# Reading a minibinder interface on a Novosphingobium protein

A tryptophan on a short helix is the landmark of this site, with a proline and leucines beside it and charged residues farther out. The target is a bacterial virulence domain-containing protein from Novosphingobium, possibly just one domain of it, and the binder is a 63-residue minibinder.

Target sequence: MLGWLGAWNASPYVELPARTRQAGTGRYAAVLLSGDMGLRAGLGGELARRLADHGISTVAVNSLTYFKQRRTPGDVSNLLAGAIRKAMALGKTERVIVLGQSFGSDMVHVGLEHLPADMRRHVSLVVLTVPTRTVFLRVSPLEWLDRTPPDAPALPSASKLNWVPVVCIRGRDEPDSLCPLLHLPNLTRIVLPGDHYLGKDADRLFGAVSDAIARHALPGPAASR

Starting binder: MIDYTIDEVVDMMADLDDENLKKLKKYFKMLKKNKDNLTDEQEIIYLWLKKMFKFMKDFYGID

In silico complex, binder last:
């Protein structure tokens, strides 16, 4: 059951080529960073699979694999740059949507803060699914059980996403969501039923994400124009 | 008696396949049976595995 996304011991990346070609979506690819349960459990893996099934080649990052040791913000920036390059190659496009779920959302805004300008132009949309108010740079039982202090507050790095459209998705009943604190000129807030786990409704999450992607559908030119 | 470190448990969860899942379930059952006598490290592992398995069961129906 848990093997469809593959098991590999060294690489945090899972390449999910688009399974179908759909008009309006074949012009970009996706990067998705999983939560701290990895890609085999939780909404991150479910979202990544649905993106690929609906025509968006996706590079998913297994956060449990990559963050089992403590990383620096620079490491996360390098991880995202690598994932973006892989997604561009996989989708044969220079336009990429960057998404995260839970821990992965926190790593998205941390990693994008220091992303080089020549890479930033490839990022067409950022989706933060259930981001929280604090950042951990490691996934381990101690951090997951709140037995260590967080590495940083989330708001400073998230507030620097003023250069790209941002969608912030929270659960209606979610405690400690980052979304209400985030103030960007380019921000769309979405509230879905449930708590941090959004009622475990991956279809509703994908619907909200899909609608947001359609709203930000590219006007035609990739950066290669 | 099986005894894993936190790092070993995290490695198995990060590279989870059917074999590692069986190992973790067996270890969790042993920790649960002995929960009044766990070391500090074993208690951390027990609590983490308890939450992970509950999440998997609730989310995917995985026992």
């Amino acid at each position: 059951m848990l093997g469809w996304l593959g098991a590999w011991n060294a690489s945090p990346y899972v390449e999910l080529p688009a399974r179908t070609r759909q008009a309006g979506t074949g012009r970009y690819a996706a990067v998705l960073l999983s939560g701290d349960m990895g890609l085999r459990a939780g909404l991150g893996g479910e979202l990544a699979r649905r993106l690929a099934d609906h025509g968006i080649s996706t590079v998913a990052v297994n956060s449990l694999t990559y963050f089992k040791q403590r990383r620096t913000p620079g490491d996360v920036s390098n991880l995202l740059a690598g994932a973006i390059r892989k997604a561009m190659a996989l989708g044969k496009t220079e336009r990429v949507i960057v998404l995260g779920q839970s821990f992965g959302s926190d790593m998205v805004h941390v990693g994008l803060e220091h992303l080089p300008a020549d890479m930033r132009r490839h990022v067409s949309l950022v989706v933060l699914t259930v981001p929280t108010r604090t950042v951990f740079l490691r996934v381990s039982p101690l951090e997951w059980l709140d037995r260590t202090p967080p590495d940083a507050p989330a708001l400073p790095s998230a507030s620097k996403l003023n250069w790209v459209p941002v969608v912030c998705i929270r659960g209606r009943d979610e405690p400690d969501s980052l979304c209400p604190l985030l103030h960007l000129p380019n921000l769309t807030r979405i509230v879905l039923p449930g708590d941090h786990y959004l009622g475990k409704d991956a279809d509703r999450l994908f619907g909200a994400v899909s609608d947001a992607i359609a709203r930000h559908a590219l006007p035609g030119p990739a950066a290669s124009r | 008696m099986i005894d894993y470190t936190i790092d070993e448990v995290v490695d198995m969860m990060a590279d989870l396949d059917d074999e590692n899942l069986k190992k973790l379930k067996k270890y969790f059952k042993m920790l649960k049976k002995n929960k009044d006598n766990l070391t500090d490290e074993q208690e951390i592992i027990y609590l983490w595995l308890k939450k992970m398995f509950k999440f998997m069961k609730d989310f995917y129906g995985i026992d």

All structures and binding effects here come from computation, and none from experiment. Each mutant is built on the best design so far, called the reference, and compared with it.

## 1. K51R+M52F

In the binder's third helix, Lys51 lies against the target's Trp144 and Leu145, and Met52 against its Met37. If the reference acquires K51R+M52F, which way does binding move?

Prediction: Upward, most likely, and this mutant becomes the reference. Arg51 stays against Trp144 and hydrogen-bonds to its backbone, while Phe52 keeps the Met37 contact. Arginine's flat, hydrogen-bonding tip and phenylalanine's ring could each help, so neither gets sole credit.

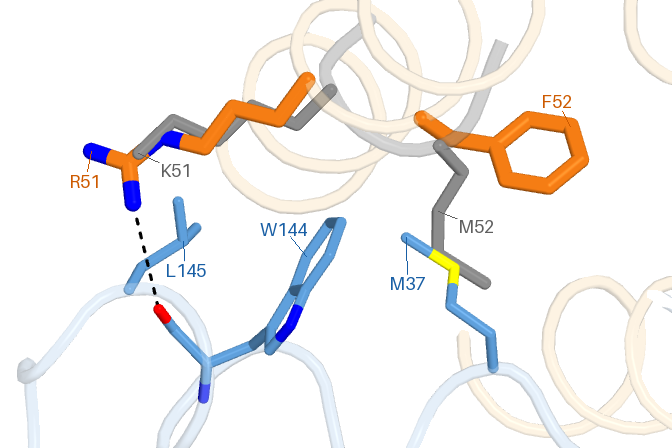
K51R+M52F beside the target's Met37, Trp144 and Leu145, with old side chains gray, new ones orange and target residues blue. Dashes in these pictures mark polar contacts in a single prediction; only those that persist from model to model count as bonds in the text.

## 2. I44R

Binder Ile44, in the third helix, rests on the target's Pro141. Judge the I44R mutant: does binding drop?

Prediction: No, it holds steady, and the reference stays. Arg44 meets the target's Leu145 instead. Its long hydrocarbon stem may simply trade one nonpolar contact for another.

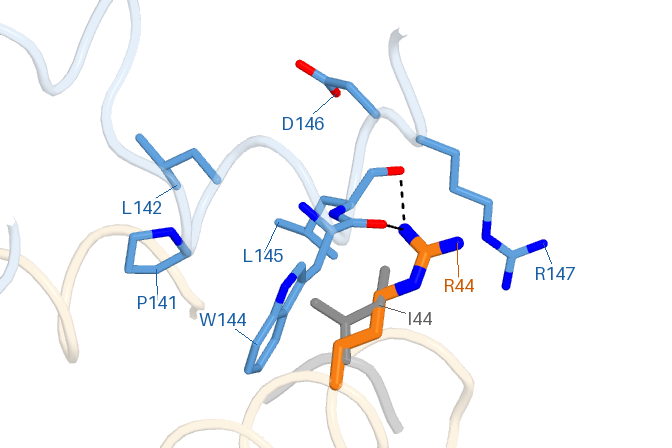
I44R near the target's Pro141, Trp144, Leu145 and Arg147.

## 3. A14P

Binder Ala14, in the first helix, touches the target's Leu64 and makes a backbone hydrogen bond to its Asn62. Following A14P, how does binding compare?

Prediction: It is far weaker, and the reference stands. No reliable bound structure emerges. Proline lacks a backbone NH and distorts helices, which probably disrupts this close approach to the target.

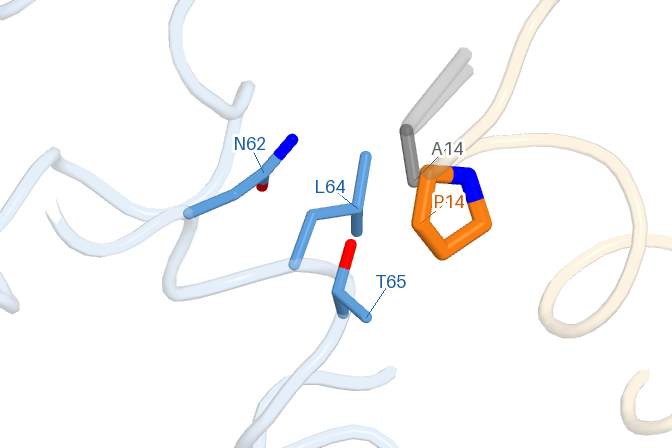
A14P with the target's Asn62, Leu64 and Thr65.

## 4. A14T

Suppose binder Ala14, next to the target's Asn62 and Leu64, becomes threonine. Where does binding go with A14T?

Prediction: Downward, most likely, so alanine stays. The bound arrangement is again uncertain, leaving no contacts to trust. Threonine branches close to the backbone and may need more room than the site offers.

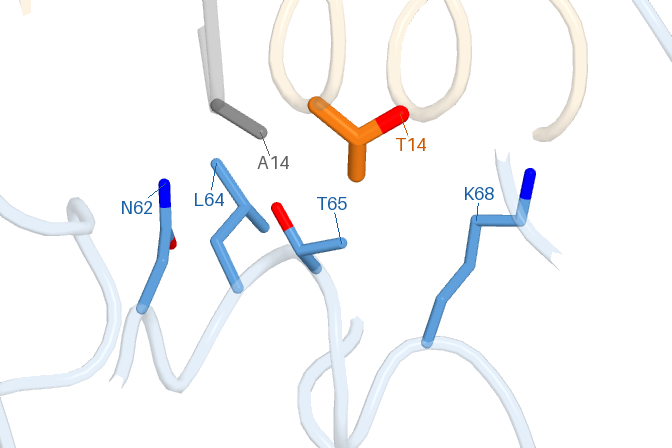
A14T with the target's Asn62, Leu64, Thr65 and Lys68.

## 5. D7G

Binder Asp7, in the first helix, only grazes the target's Lys68 and Arg138 in the current model. Does D7G lower binding?

Prediction: No, it stays about level, and the reference is unchanged. Gly7 retains just a faint contact with Lys68. Although aspartate complements these positive residues, it seems to contribute little.

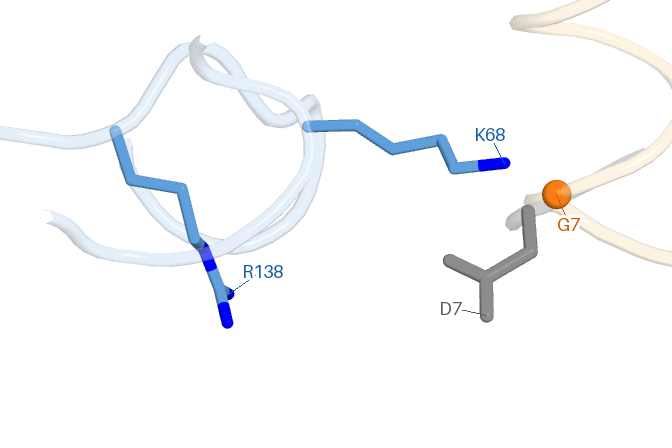
D7G near the target's Lys68 and Arg138.

## 6. M13Q

Binder Met13, in the first helix, brushes the target's Met37 and Leu64. After M13Q, how does the binder compare with the reference?

Prediction: It binds better and becomes the new reference. Gln13 touches the same residues just as lightly, so its own contacts do not explain the gain. Binder Trp48 picks up the target's Met37 and Ser140, while binder Phe55 loses Gly42, hinting at a small resettling of the interface.

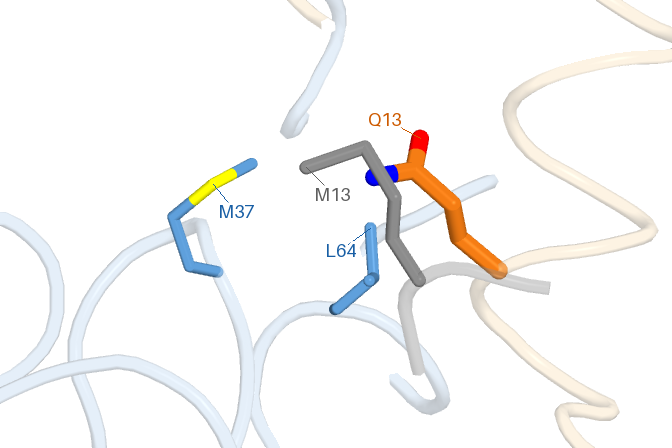
M13Q beside the target's Met37 and Leu64.

## 7. A14Q

Binder Ala14 now sits against the target's Thr65 and Lys68, with a backbone hydrogen bond to Thr65. If the reference takes on A14Q, which way does binding move?

Prediction: Sharply downward, and alanine is retained. Gln14 touches Leu64, Thr65 and Lys68 and hydrogen-bonds to the Leu64 backbone, but the Thr65 bond disappears, as does the salt bridge from binder Asp7 to target Arg138. Together with proline and threonine, this suggests that anything larger than alanine disturbs the helix's seating, even when it adds contacts.

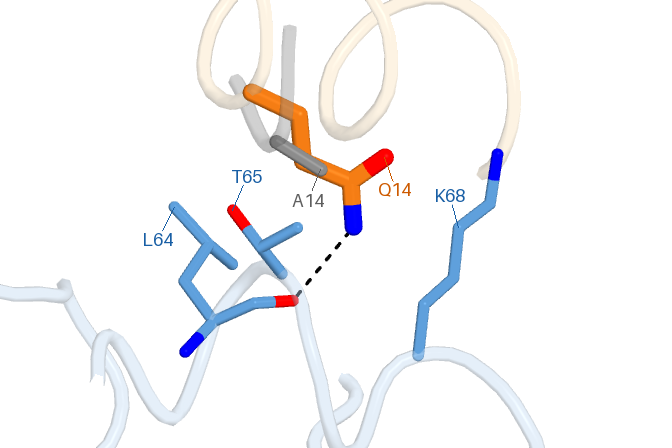
A14Q with the target's Leu64, Thr65 and Lys68.

## 8. Q13F

Binder Gln13 skims the target's nonpolar Met37 and Leu64. Judge the Q13F mutant: does binding fall?

Prediction: Yes, steeply, and glutamine stays. The model cannot place this mutant with confidence. Methionine and glutamine are both slender and flexible, so a rigid ring may be too bulky here despite the greasy neighbors.

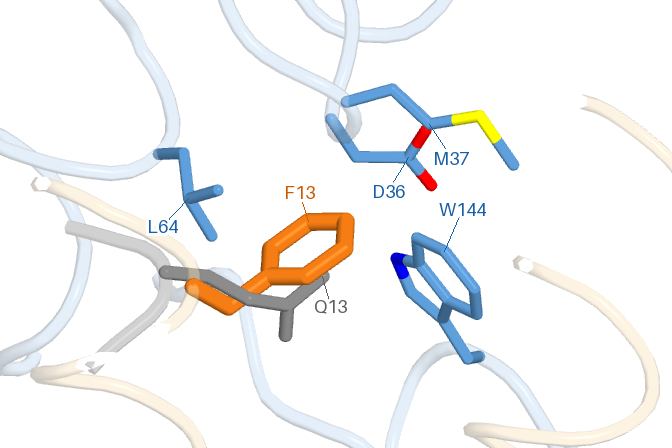
Q13F among the target's Asp36, Met37, Leu64 and Trp144.

## 9. M56Q

Binder Met56, late in the third helix, has only glancing contact with the target's Arg40 and Ala41. Following M56Q, how does binding compare?

Prediction: It is comparable, and the reference remains. Gln56 approaches the same residues just as loosely, probably too loosely for its polarity to matter.

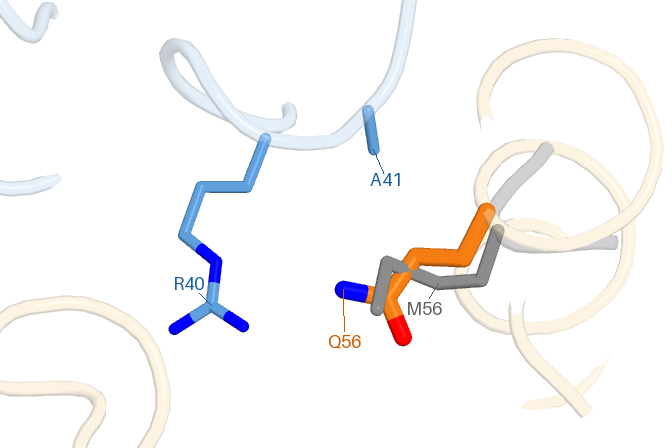
M56Q near the target's Arg40 and Ala41.

## 10. D58E

Binder Asp58, at the end of the third helix, forms a salt bridge with the target's Lys200. Were the reference to acquire D58E, where would binding go?

Prediction: Probably nowhere, so Asp58 is kept. Glu58 still touches Lys200 but loses the bridge, while binder Tyr60 gains a hydrogen bond to target Arg49. Either the changes offset each other or the bridge is worth little.

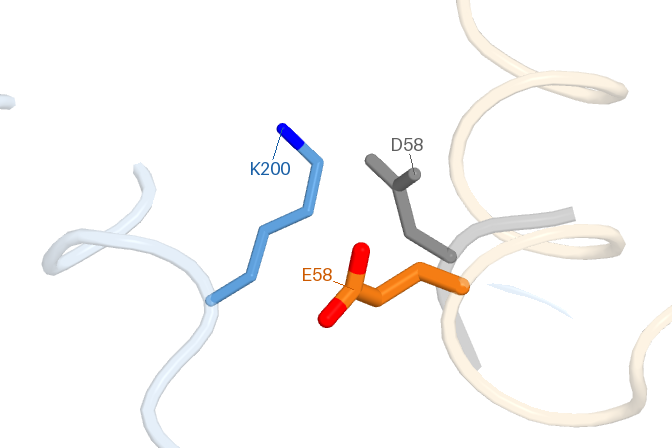
D58E beside the target's Lys200.

## 11. R51F

In the current reference, binder Arg51 lies against the target's Met37 and Trp144, forms a salt bridge with Asp36 and hydrogen-bonds to Tyr197. Does R51F reduce binding?

Prediction: Yes, it drops, and arginine stays. Phe51 preserves the Met37 and Trp144 contacts but can make neither polar bond, and binder Leu47 loses touch with Trp144. The site appears to favor a long side chain with a positive tip over a purely nonpolar ring.

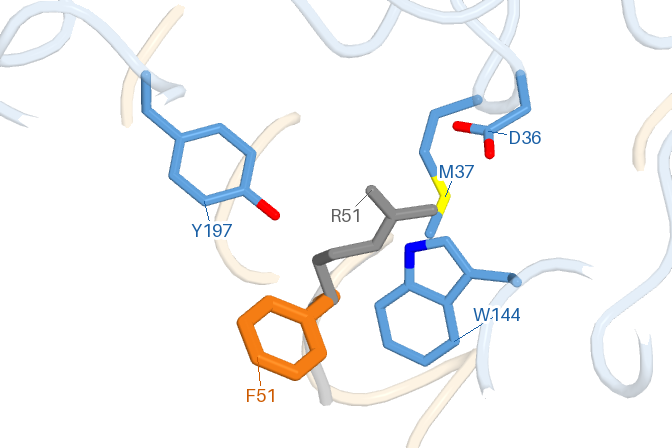
R51F with the target's Asp36, Met37, Trp144 and Tyr197.

## 12. I6P+F59W

Binder Ile6, in the first helix, covers the target's Pro141 and Leu142. Binder Phe59, in the tail after the third helix, nestles among the target's Gly42, Leu43, Glu46 and Lys200. After I6P+F59W, how does the binder compare?

Prediction: It binds worse, and neither mutation is kept. Pro6 loses Leu142, Trp59 additionally reaches Ala41, and binder Ala14 loses its hydrogen bond to target Thr65. A disturbed helix or an oversized ring could be responsible; this pair cannot separate them.

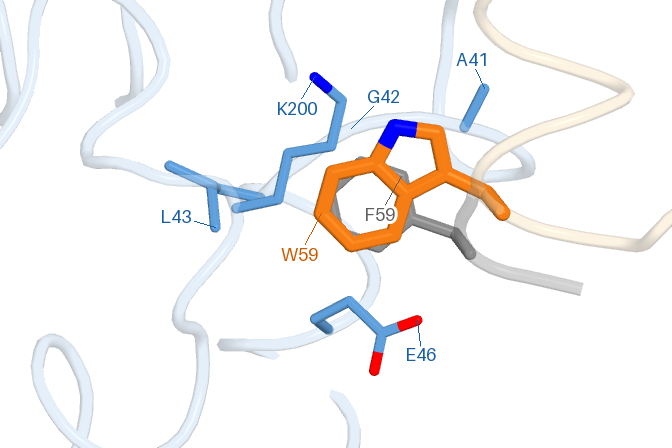
F59W, from the double mutant, with the target's Ala41, Gly42, Leu43, Glu46 and Lys200.

## 13. F59W

Now only binder Phe59 changes, in its niche among the target's Gly42, Leu43, Glu46 and Lys200. Which way does F59W move binding?

Prediction: Downward, most likely, and phenylalanine remains. Trp59 again reaches target Ala41, but binder Leu47, Trp48 and Phe52 lose contact with the target's Trp144, Asp36 and Ala41, respectively. The larger ring may nudge the third helix out of place. It suffices for a predicted loss, leaving the effect of I6P unresolved.

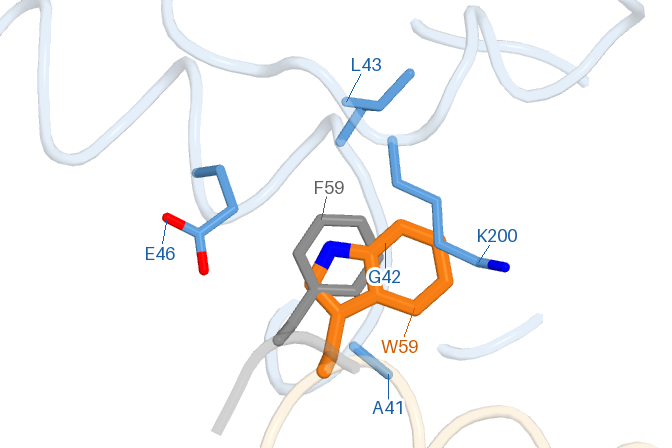
F59W alone, with the target's Ala41, Gly42, Leu43, Glu46 and Lys200.

## 14. Y60Q

Binder Tyr60, in the tail, leans on the target's Arg40 and hydrogen-bonds to Glu46 and the backbones of Leu39 and Arg40. Judge the Y60Q mutant: does binding drop?

Prediction: No, it climbs greatly, making this the reference. Gln60 touches target Arg49 and bonds to Glu46 through its own backbone. Binder Ile62 now meets target Leu16 and forms a backbone-to-backbone hydrogen bond with Leu39, while binder Asp15 reaches target Ala10. Removing the ring plausibly lets the tail settle along the target, outweighing tyrosine's lost bonds.

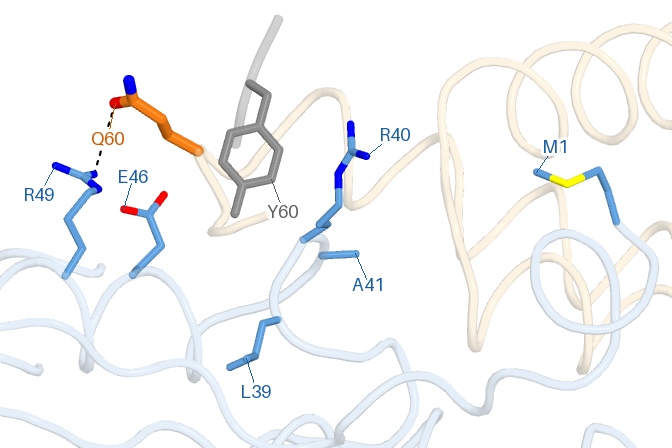
Y60Q near the target's Leu39, Arg40, Ala41, Glu46 and Arg49.

## 15. L47V+F52H

In the binder's third helix, Leu47 touches the target's Trp144, and Phe52 its Met37 and Ala41. Following L47V+F52H, how does binding compare?

Prediction: It is much the same, and the reference is retained. Val47 still reaches Trp144, and His52 keeps Met37 but loses Ala41. A shorter nonpolar residue and a more polar ring seem adequate, at least together.

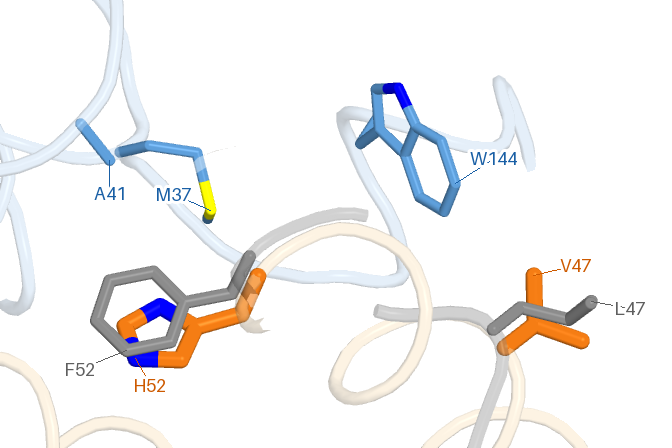
L47V+F52H with the target's Met37, Ala41 and Trp144.

## 16. L16W

Binder Leu16, in the loop after the first helix, rests against the target's Arg40. If the reference acquires L16W, where does binding go?

Prediction: Downward, most likely, so leucine stays. Trp16 still contacts Arg40, but binder Gln60 gives up the target's Glu46 and Arg49 to bond with the Arg40 backbone. Tryptophan often pairs well with arginine, yet here its bulk may unsettle the tail.

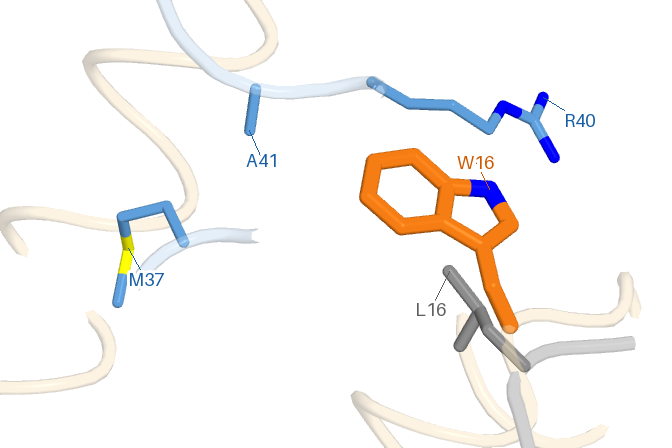
L16W beside the target's Met37, Arg40 and Ala41.

## 17. M56I

Binder Met56 sits at the fringe of the target's Arg40 and Ala41. Does M56I weaken binding?

Prediction: No, it holds steady, and the reference is unchanged. Ile56 meets Arg40 more fully, while binder Ala14 and Asp15 lose some contact elsewhere. With methionine, glutamine and isoleucine faring alike, this position looks permissive.

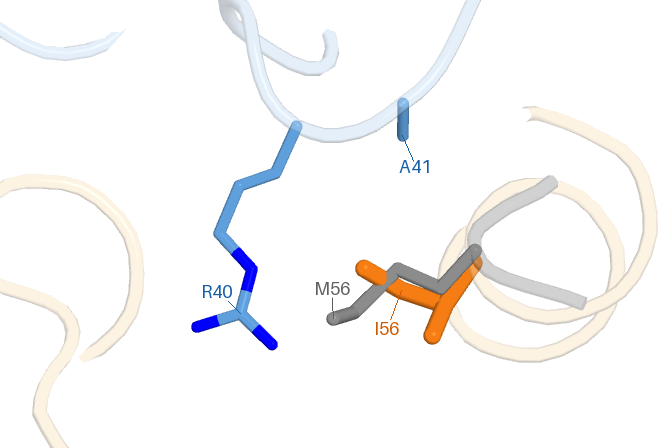
M56I near the target's Arg40 and Ala41.

## 18. F55Y

Binder Phe55, in the third helix, lies among the target's Met37, Ala41 and Tyr197. After F55Y, how does the binder compare?

Prediction: It binds worse, and phenylalanine is kept. Tyr55 additionally reaches the target's Gly42 and Lys200, but binder Gln60 loses its backbone bond to Glu46. The added hydroxyl finds no evident hydrogen-bond partner and may crowd a spot sized for phenylalanine.

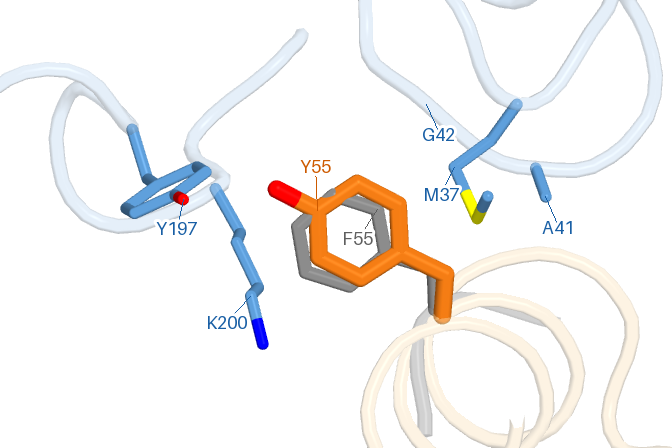
F55Y among the target's Met37, Ala41, Gly42, Tyr197 and Lys200.

## What this target wants from a binder

The best design carries M13Q+K51R+M52F+Y60Q. It is predicted to bind far better than the start, with a confidently modelled interface.

Final binder: MIDYTIDEVVDMQADLDDENLKKLKKYFKMLKKNKDNLTDEQEIIYLWLKRFFKFMKDFQGID

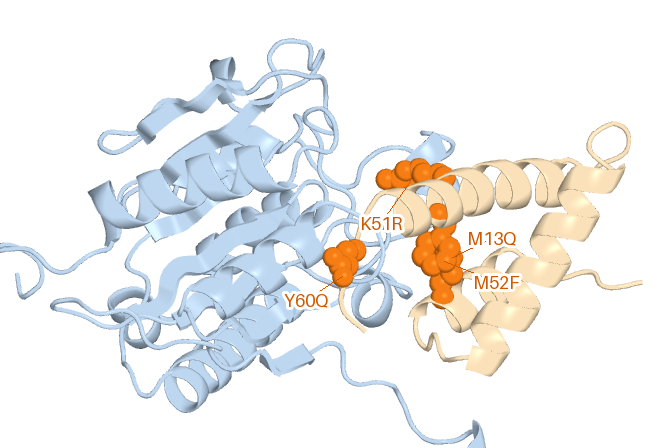
The final complex, target pale blue and binder pale orange, with side chains that differ from the start as orange spheres.

The predictions favor nonpolar cover for the target's Met37, Pro141 and Trp144. Binder Trp48, itself never mutated, spans them, supported by Ile6, Val10, Leu47 and Phe52. Arginine is favored at binder position 51, where it lies along Trp144 and pairs with the target's Asp36. Phenylalanine is preferred at binder positions 55 and 59, beside the target's Ala41 and Gly42.

Near the target's Leu64 and Thr65, the models favor flexible glutamine at binder position 13 and small alanine at 14. Glutamine at 60 gives the largest predicted gain, apparently by letting the tail and its Ile62 lie against the target. Binder positions 7, 44, 56 and 58 tolerate the substitutions tried.

The predictions argue against proline, threonine or glutamine at binder position 14, phenylalanine at 13 or 51, tryptophan at 16 or 59, and tyrosine at 55 or 60. On this surface, a larger side chain that touches more of the target often costs contacts elsewhere.